The binder covered a surface of the DUF3617 domain-containing protein from Methylosinus formed largely by β-strands bearing methionine and other nonpolar side chains. Loops and a stretch of helix added charged and polar groups. The binder, an 81-residue minibinder, met this surface with its third and fourth helices.

Target sequence: MKRMTFVTLALCAVVPAIAQERLEPGLWSVTPLLQGQPVGAATERCITAEEAKSANGDEKGIAAALSAENRKGKCTIKDLKLDGPRIRFSTVCQGMTMASDLTYAKTSYEGTMTMSGPGGDQQVIGTRGRRIGACP

Starting binder sequence: SLEDYAERLAELVKRGKLREAVREVKRLRRAARRGELDDLSEEEVEFLEKKVFSVFMFLYILKFGNAFDAVDEFEEVVEED

All structures and binding effects were computed rather than measured. Each mutant was compared with the parent sequence, meaning the best design at that point.

## Mutant N66E

N66E in the binder was expected to lower affinity for the target sharply. Asn66, in the loop between helices 3 and 4, had only grazed target Arg45, and the mutant could not be placed reliably on the target. A glutamate might have paired with that arginine, so the contacts did not explain the loss.

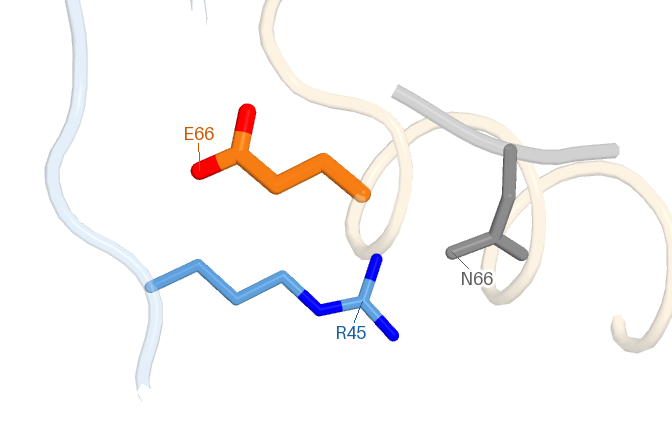
N66E laid onto the parent pose, with the old side chain in gray, the new one in orange and target Arg45 in blue. These views use one predicted model apiece and draw its polar contacts as dashes; the text follows the consensus of the predictions, so the two can differ.

## Mutant D72S

Mutant D72S, assessed against the target, showed a large predicted loss in affinity. Asp72 on binder helix 4 had formed a salt bridge with target Arg71, and no dependable binding mode emerged with serine. The shorter, neutral side chain probably could not replace that charge pair.

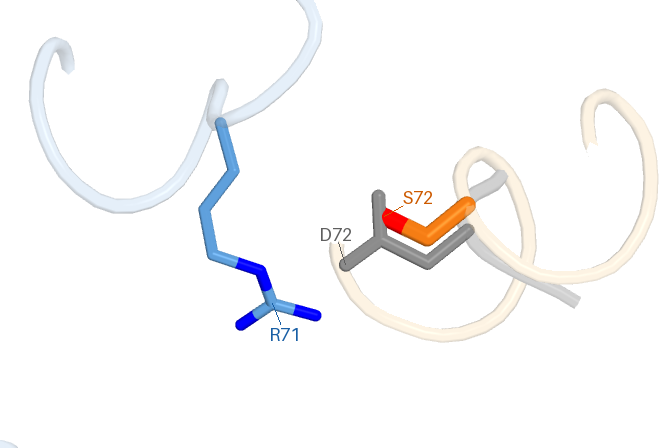
D72S laid onto the parent pose, with target Arg71.

## Mutant K63L

The modelled outcome of K63L was a complex of about the same stability. Neither lysine nor leucine at this helix 3 position made a persistent target contact, which probably explained the tolerance. The parent sequence was retained.

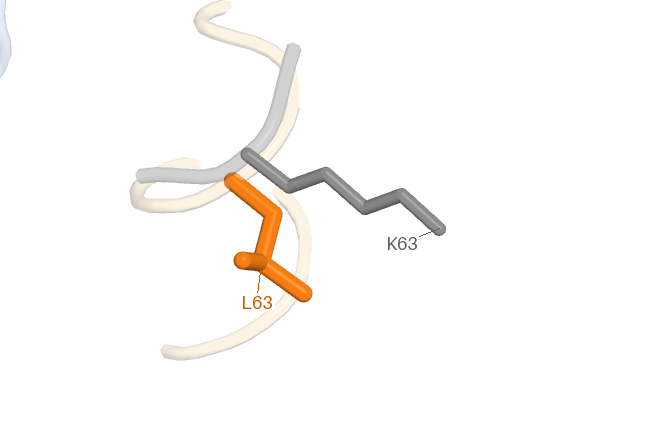
K63L, with no target residue near enough to be drawn.

## Mutant F74D

F74D was expected to weaken binding greatly. Phe74 on binder helix 4 had made only marginal contact with target Gln94, yet the mutant had no well-defined pose. So light a contact could hardly account for this, and the charged replacement may instead have disturbed the binder's own packing.

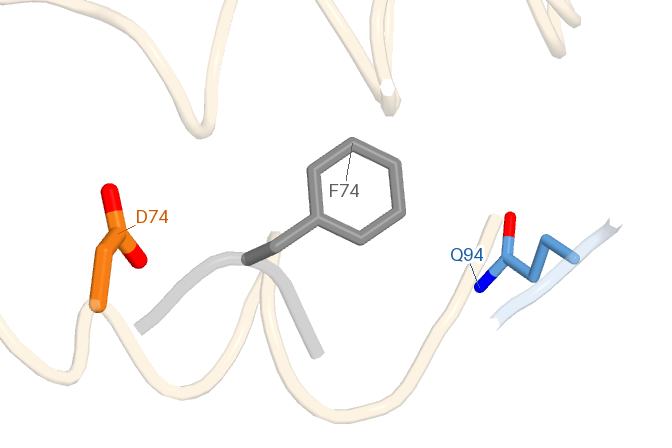
F74D superimposed on the parent pose, with target Gln94.

## Mutant F68K

Mutant F68K gave a large computed loss in affinity. Phe68 on binder helix 4 had nestled against target Leu66, Glu69, Asn70, Ile77 and Phe89, whereas the lysine mutant's placement was uncertain. Burying a charge in this partly hydrophobic pocket was probably costly, as was losing the ring.

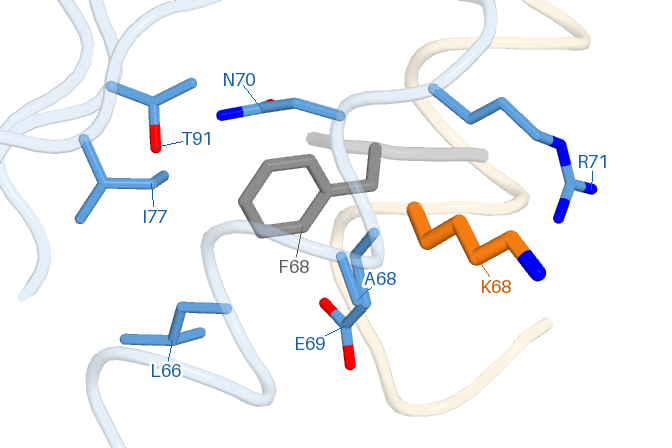
F68K among target Leu66, Glu69, Asn70, Ile77 and Thr91.

## Mutant D69K

D69K was predicted to destabilize the complex. Asp69 on binder helix 4 had brushed target Arg45, and the lysine brushed target Glu69 instead. Binder Asn66 gained a hydrogen bond to that glutamate, but binder Asp72 lost its salt bridge to target Arg71. Reversing the charge near these arginines may have unsettled the pairing.

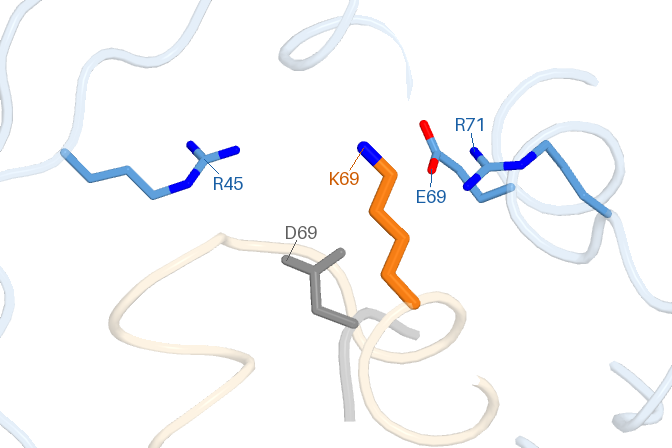
D69K with target Arg45, Glu69 and Arg71.

## Mutant D69Y

D69Y was expected to lower affinity for the target. The aspartate's light contact with target Arg45 gave way to a complex that could not be modelled with confidence. Since neutral and positive replacements both fared worse, negative charge appeared useful here.

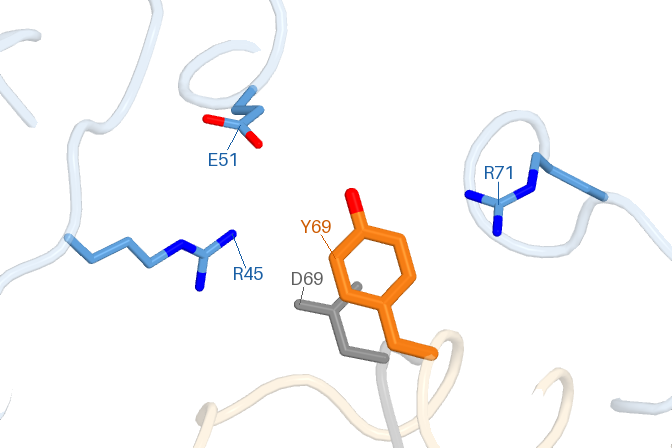
D69Y with target Arg45, Glu51 and Arg71.

## Mutant S54Y

Mutant S54Y showed a predicted gain in affinity. Ser54 on binder helix 3 had scarcely reached target Met96, Met115 and Gln123. Tyrosine lay against both methionines and target Ser116, Gly117, Pro118 and Asp121, and hydrogen-bonded to the Gln123 backbone. Binder Lys51 also gained contact with target Pro118. The ring apparently filled an underused nonpolar space while offering a hydroxyl for polar bonding. S54Y was carried into the parent sequence.

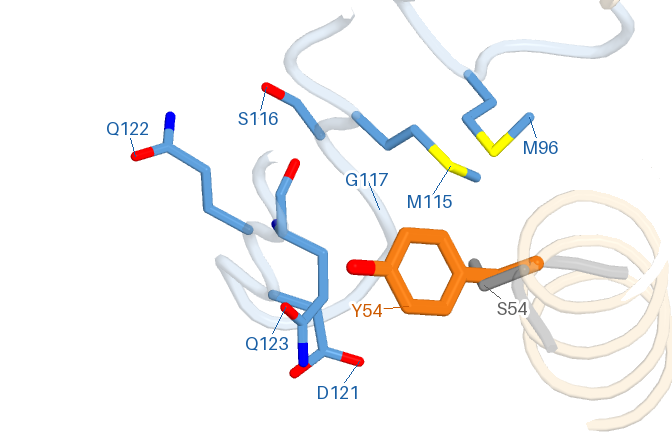
S54Y with target Met96, Met115, Ser116, Gly117, Asp121 and Gln123.

## Mutant K50F

The computed outcome of K50F was a strongly destabilized complex. Lys50 on binder helix 3 had rested on target Pro118. Phenylalanine spread over the target patch that binder Tyr54 had occupied, including Met96, Met115 and Asp121, and the pose shifted. Binder Phe53 left target Cys93 and Gln94 and picked up Met98, while binder Lys51 lost target Pro118. The new packing apparently did not repay the displacement.

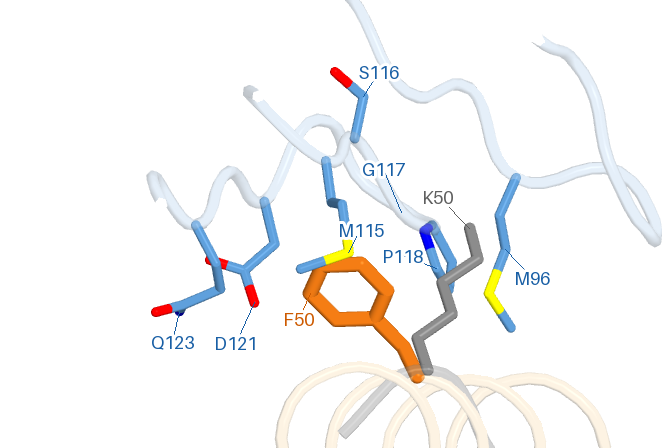
K50F, with the parent binder laid onto the new pose, beside target Met96, Met115, Pro118 and Asp121.

## Mutant E49K

E49K was expected to raise affinity for the target. Glu49 on binder helix 3 had no lasting target contact, and lysine only skimmed target Gln94. Direct contacts did not explain the gain, although a better charge balance on this acidic binder was one possibility. E49K joined S54Y in the parent sequence.

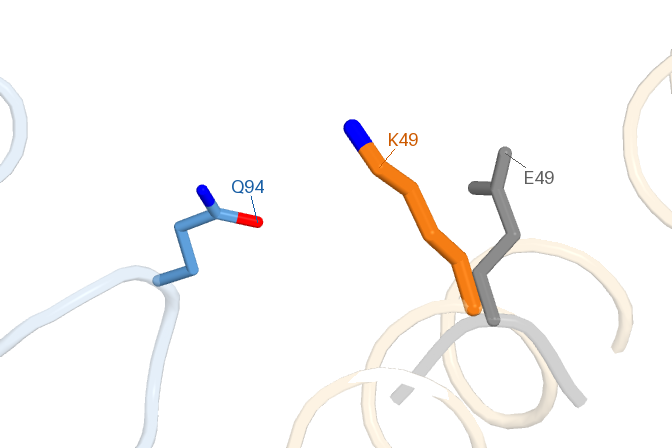
E49K with target Gln94.

## Mutant K51E

Mutant K51E registered a predicted loss in affinity. In the updated parent sequence, Lys51 on helix 3 formed a salt bridge with target Asp121, whereas glutamate only leaned on target Pro118. Exchanging an attractive pair for like charges was the likely cause.

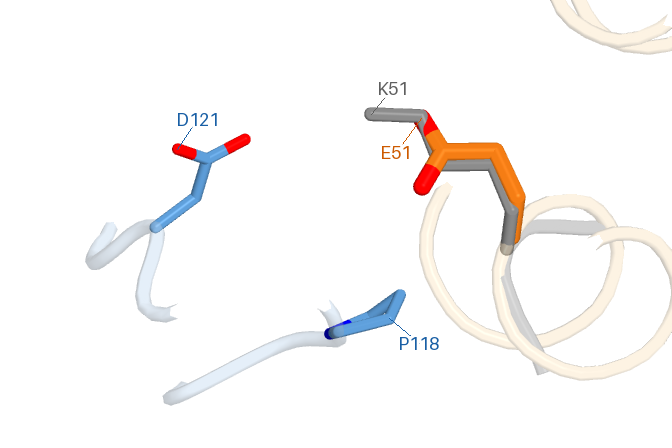
K51E with target Pro118 and Asp121.

## Mutant N66Y

N66Y left the predicted stability of the complex essentially unchanged. Binder Asn66 by now lay against target Arg45, and tyrosine kept that contact and added a hydrogen bond. Gains elsewhere included a backbone hydrogen bond from binder Phe64 to target Thr43. However, binder Phe58 lost target Leu34, and binder Phe68 lost target Asn70 and Ile77. These effects may have cancelled, and the change was not kept.

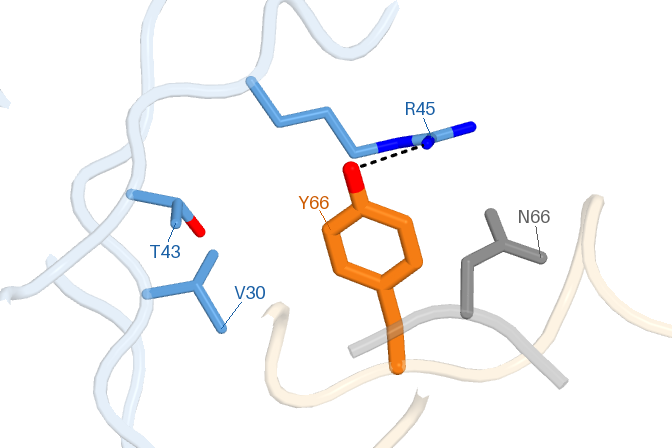
N66Y with target Val30, Thr43 and Arg45.

## Mutant F68L

F68L was expected to reduce affinity substantially. Binder Phe68 contacted target Glu69, Asn70, Ile77 and Thr91 in the parent sequence. Leucine kept Glu69 and Asn70 and reached target Cys75, but lost Ile77 and Thr91. Hydrophobicity alone seemed insufficient without the ring's length and flat shape.

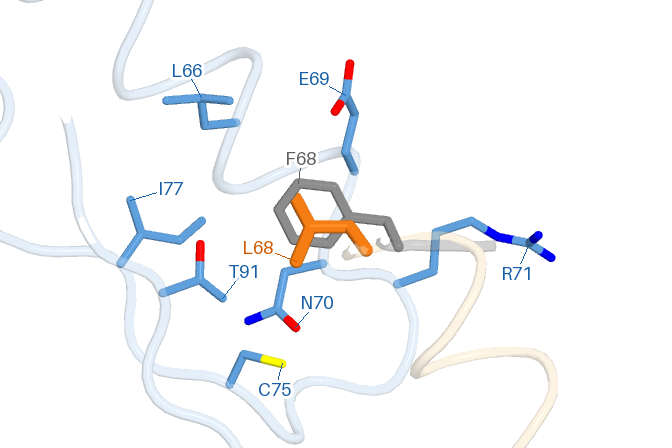
F68L with target Glu69, Asn70, Cys75, Ile77 and Thr91.

## Mutant F68Y

Mutant F68Y showed a computed loss in affinity, milder than with leucine or lysine. Tyrosine preserved the contacts with target Glu69, Asn70 and Thr91 but lost Ile77. The pocket apparently preferred an aromatic ring, but accommodated the added hydroxyl poorly.

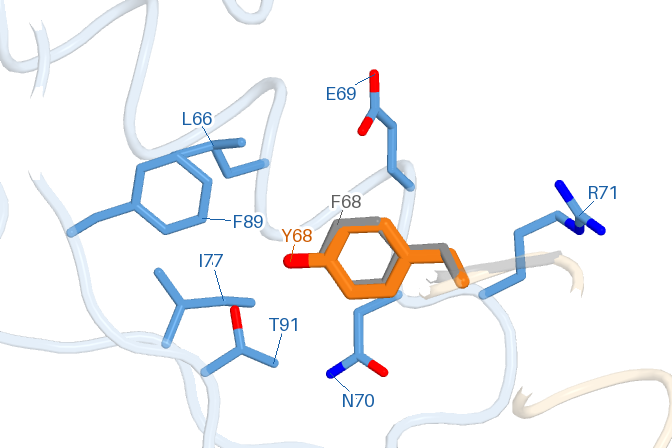
F68Y with target Glu69, Asn70, Ile77, Phe89 and Thr91.

## Mutant K50R

K50R was predicted to destabilize the complex severely. Binder Lys50 had lain against target Pro118, and the arginine mutant found no reliable orientation. The contacts did not explain so large an effect with the charge conserved. Together with K50F, it suggested poor tolerance of bulkier groups.

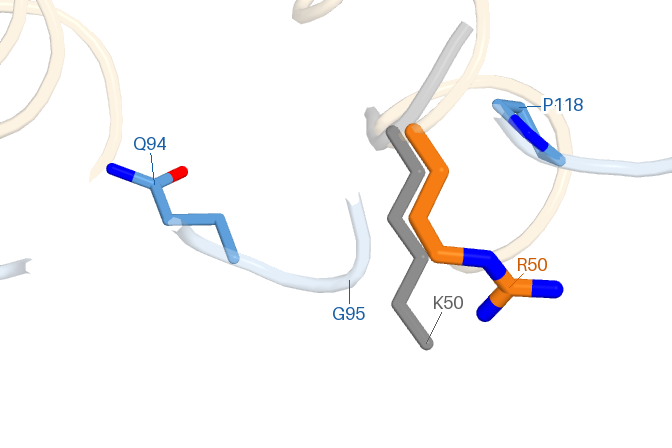
K50R laid onto the parent pose, with target Gln94, Gly95 and Pro118.

## Mutant Y54G

Y54G was expected to lower affinity drastically. Binder Tyr54 had covered target Met96, Met115, Gly117, Pro118 and Asp121 and bonded to the Gln123 backbone. With glycine, no trustworthy pose was obtained. Besides removing the side chain, glycine may have loosened helix 3.

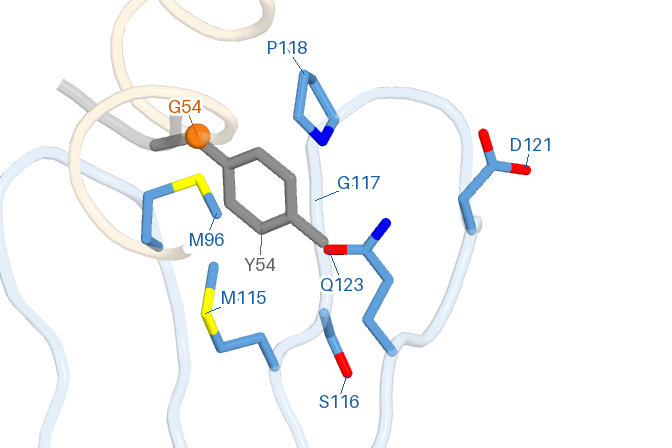
Y54G with target Met96, Met115, Pro118, Asp121 and Gln123.

## Mutant Y54A

Mutant Y54A gave a modelled loss in affinity, smaller than with glycine. Alanine made only glancing contact with target Met96, Met115 and Pro118 and lacked the hydrogen bond to Gln123, although binder Phe74 settled against target Gln94. Alanine probably preserved the helix while leaving the tyrosine's space unfilled.

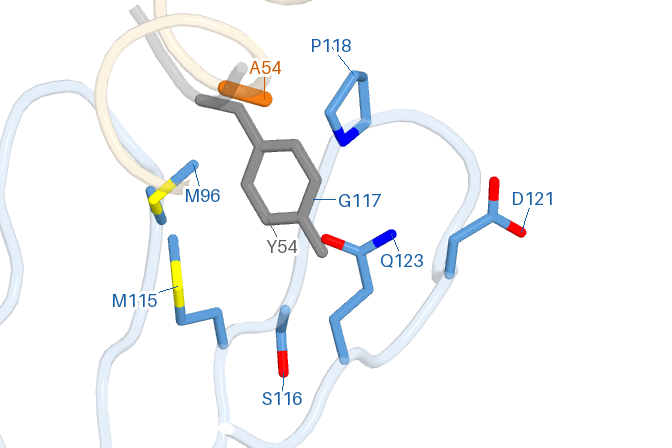
Y54A with target Met96, Met115, Pro118, Asp121 and Gln123.

## Mutant I61A

The predicted outcome of I61A was a much less stable complex. Ile61 on binder helix 3 had pressed against target Met113, Met115 and Ile125, whereas alanine hardly reached these or target Met98. The truncation probably left a cavity over the nonpolar strands.

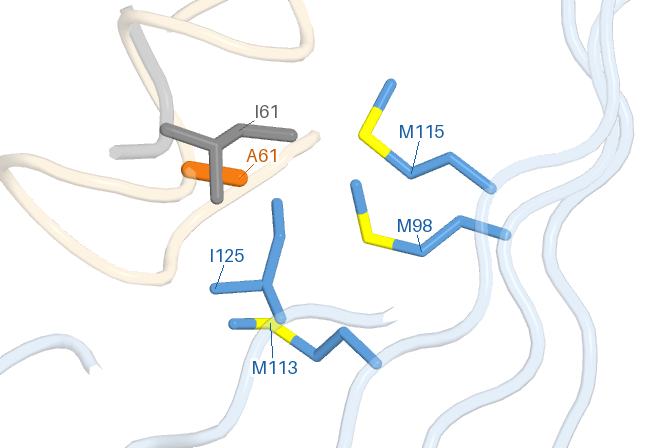
I61A with target Met98, Met113, Met115 and Ile125.

## Final design and target preferences

The best design was E49K/S54Y, predicted to bind far better than the starting sequence, with a confidently modelled interface.

Final binder sequence: SLEDYAERLAELVKRGKLREAVREVKRLRRAARRGELDDLSEEEVEFLKKKVFYVFMFLYILKFGNAFDAVDEFEEVVEED

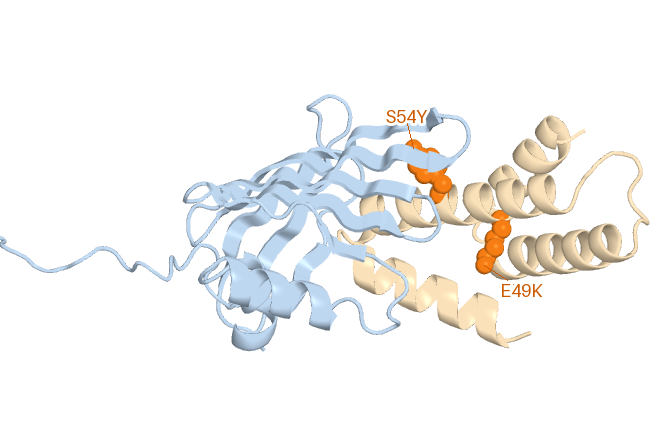
The final complex, with the target in pale blue, the binder in pale orange and the E49K/S54Y side chains as orange spheres.

The predictions favored large nonpolar side chains on binder helix 3 over the target's methionine-rich strands. Tyr54 supplied a ring and a hydrogen bond to the target backbone, and Ile61 supplied aliphatic bulk. Binder Phe53, Met57, Phe58 and Leu62 completed this face but were not varied. On helix 4, phenylalanine was preferred at position 68 over tyrosine, and strongly over leucine or lysine.

Around this core, the predictions favored complementary charges: binder Asp69 and Asp72 both paired with target Arg71 in the final model, and binder Lys51 with target Asp121. Lysine was also preferred at binder positions 49 and 50, for less certain reasons, while Leu63 and Tyr66 were tolerated without benefit. The changes predicted to be worth avoiding in the binder were shrinking positions 54 or 61, breaking the charge pairs, placing bulkier groups at position 50, and introducing acidic residues at positions 66 or 74.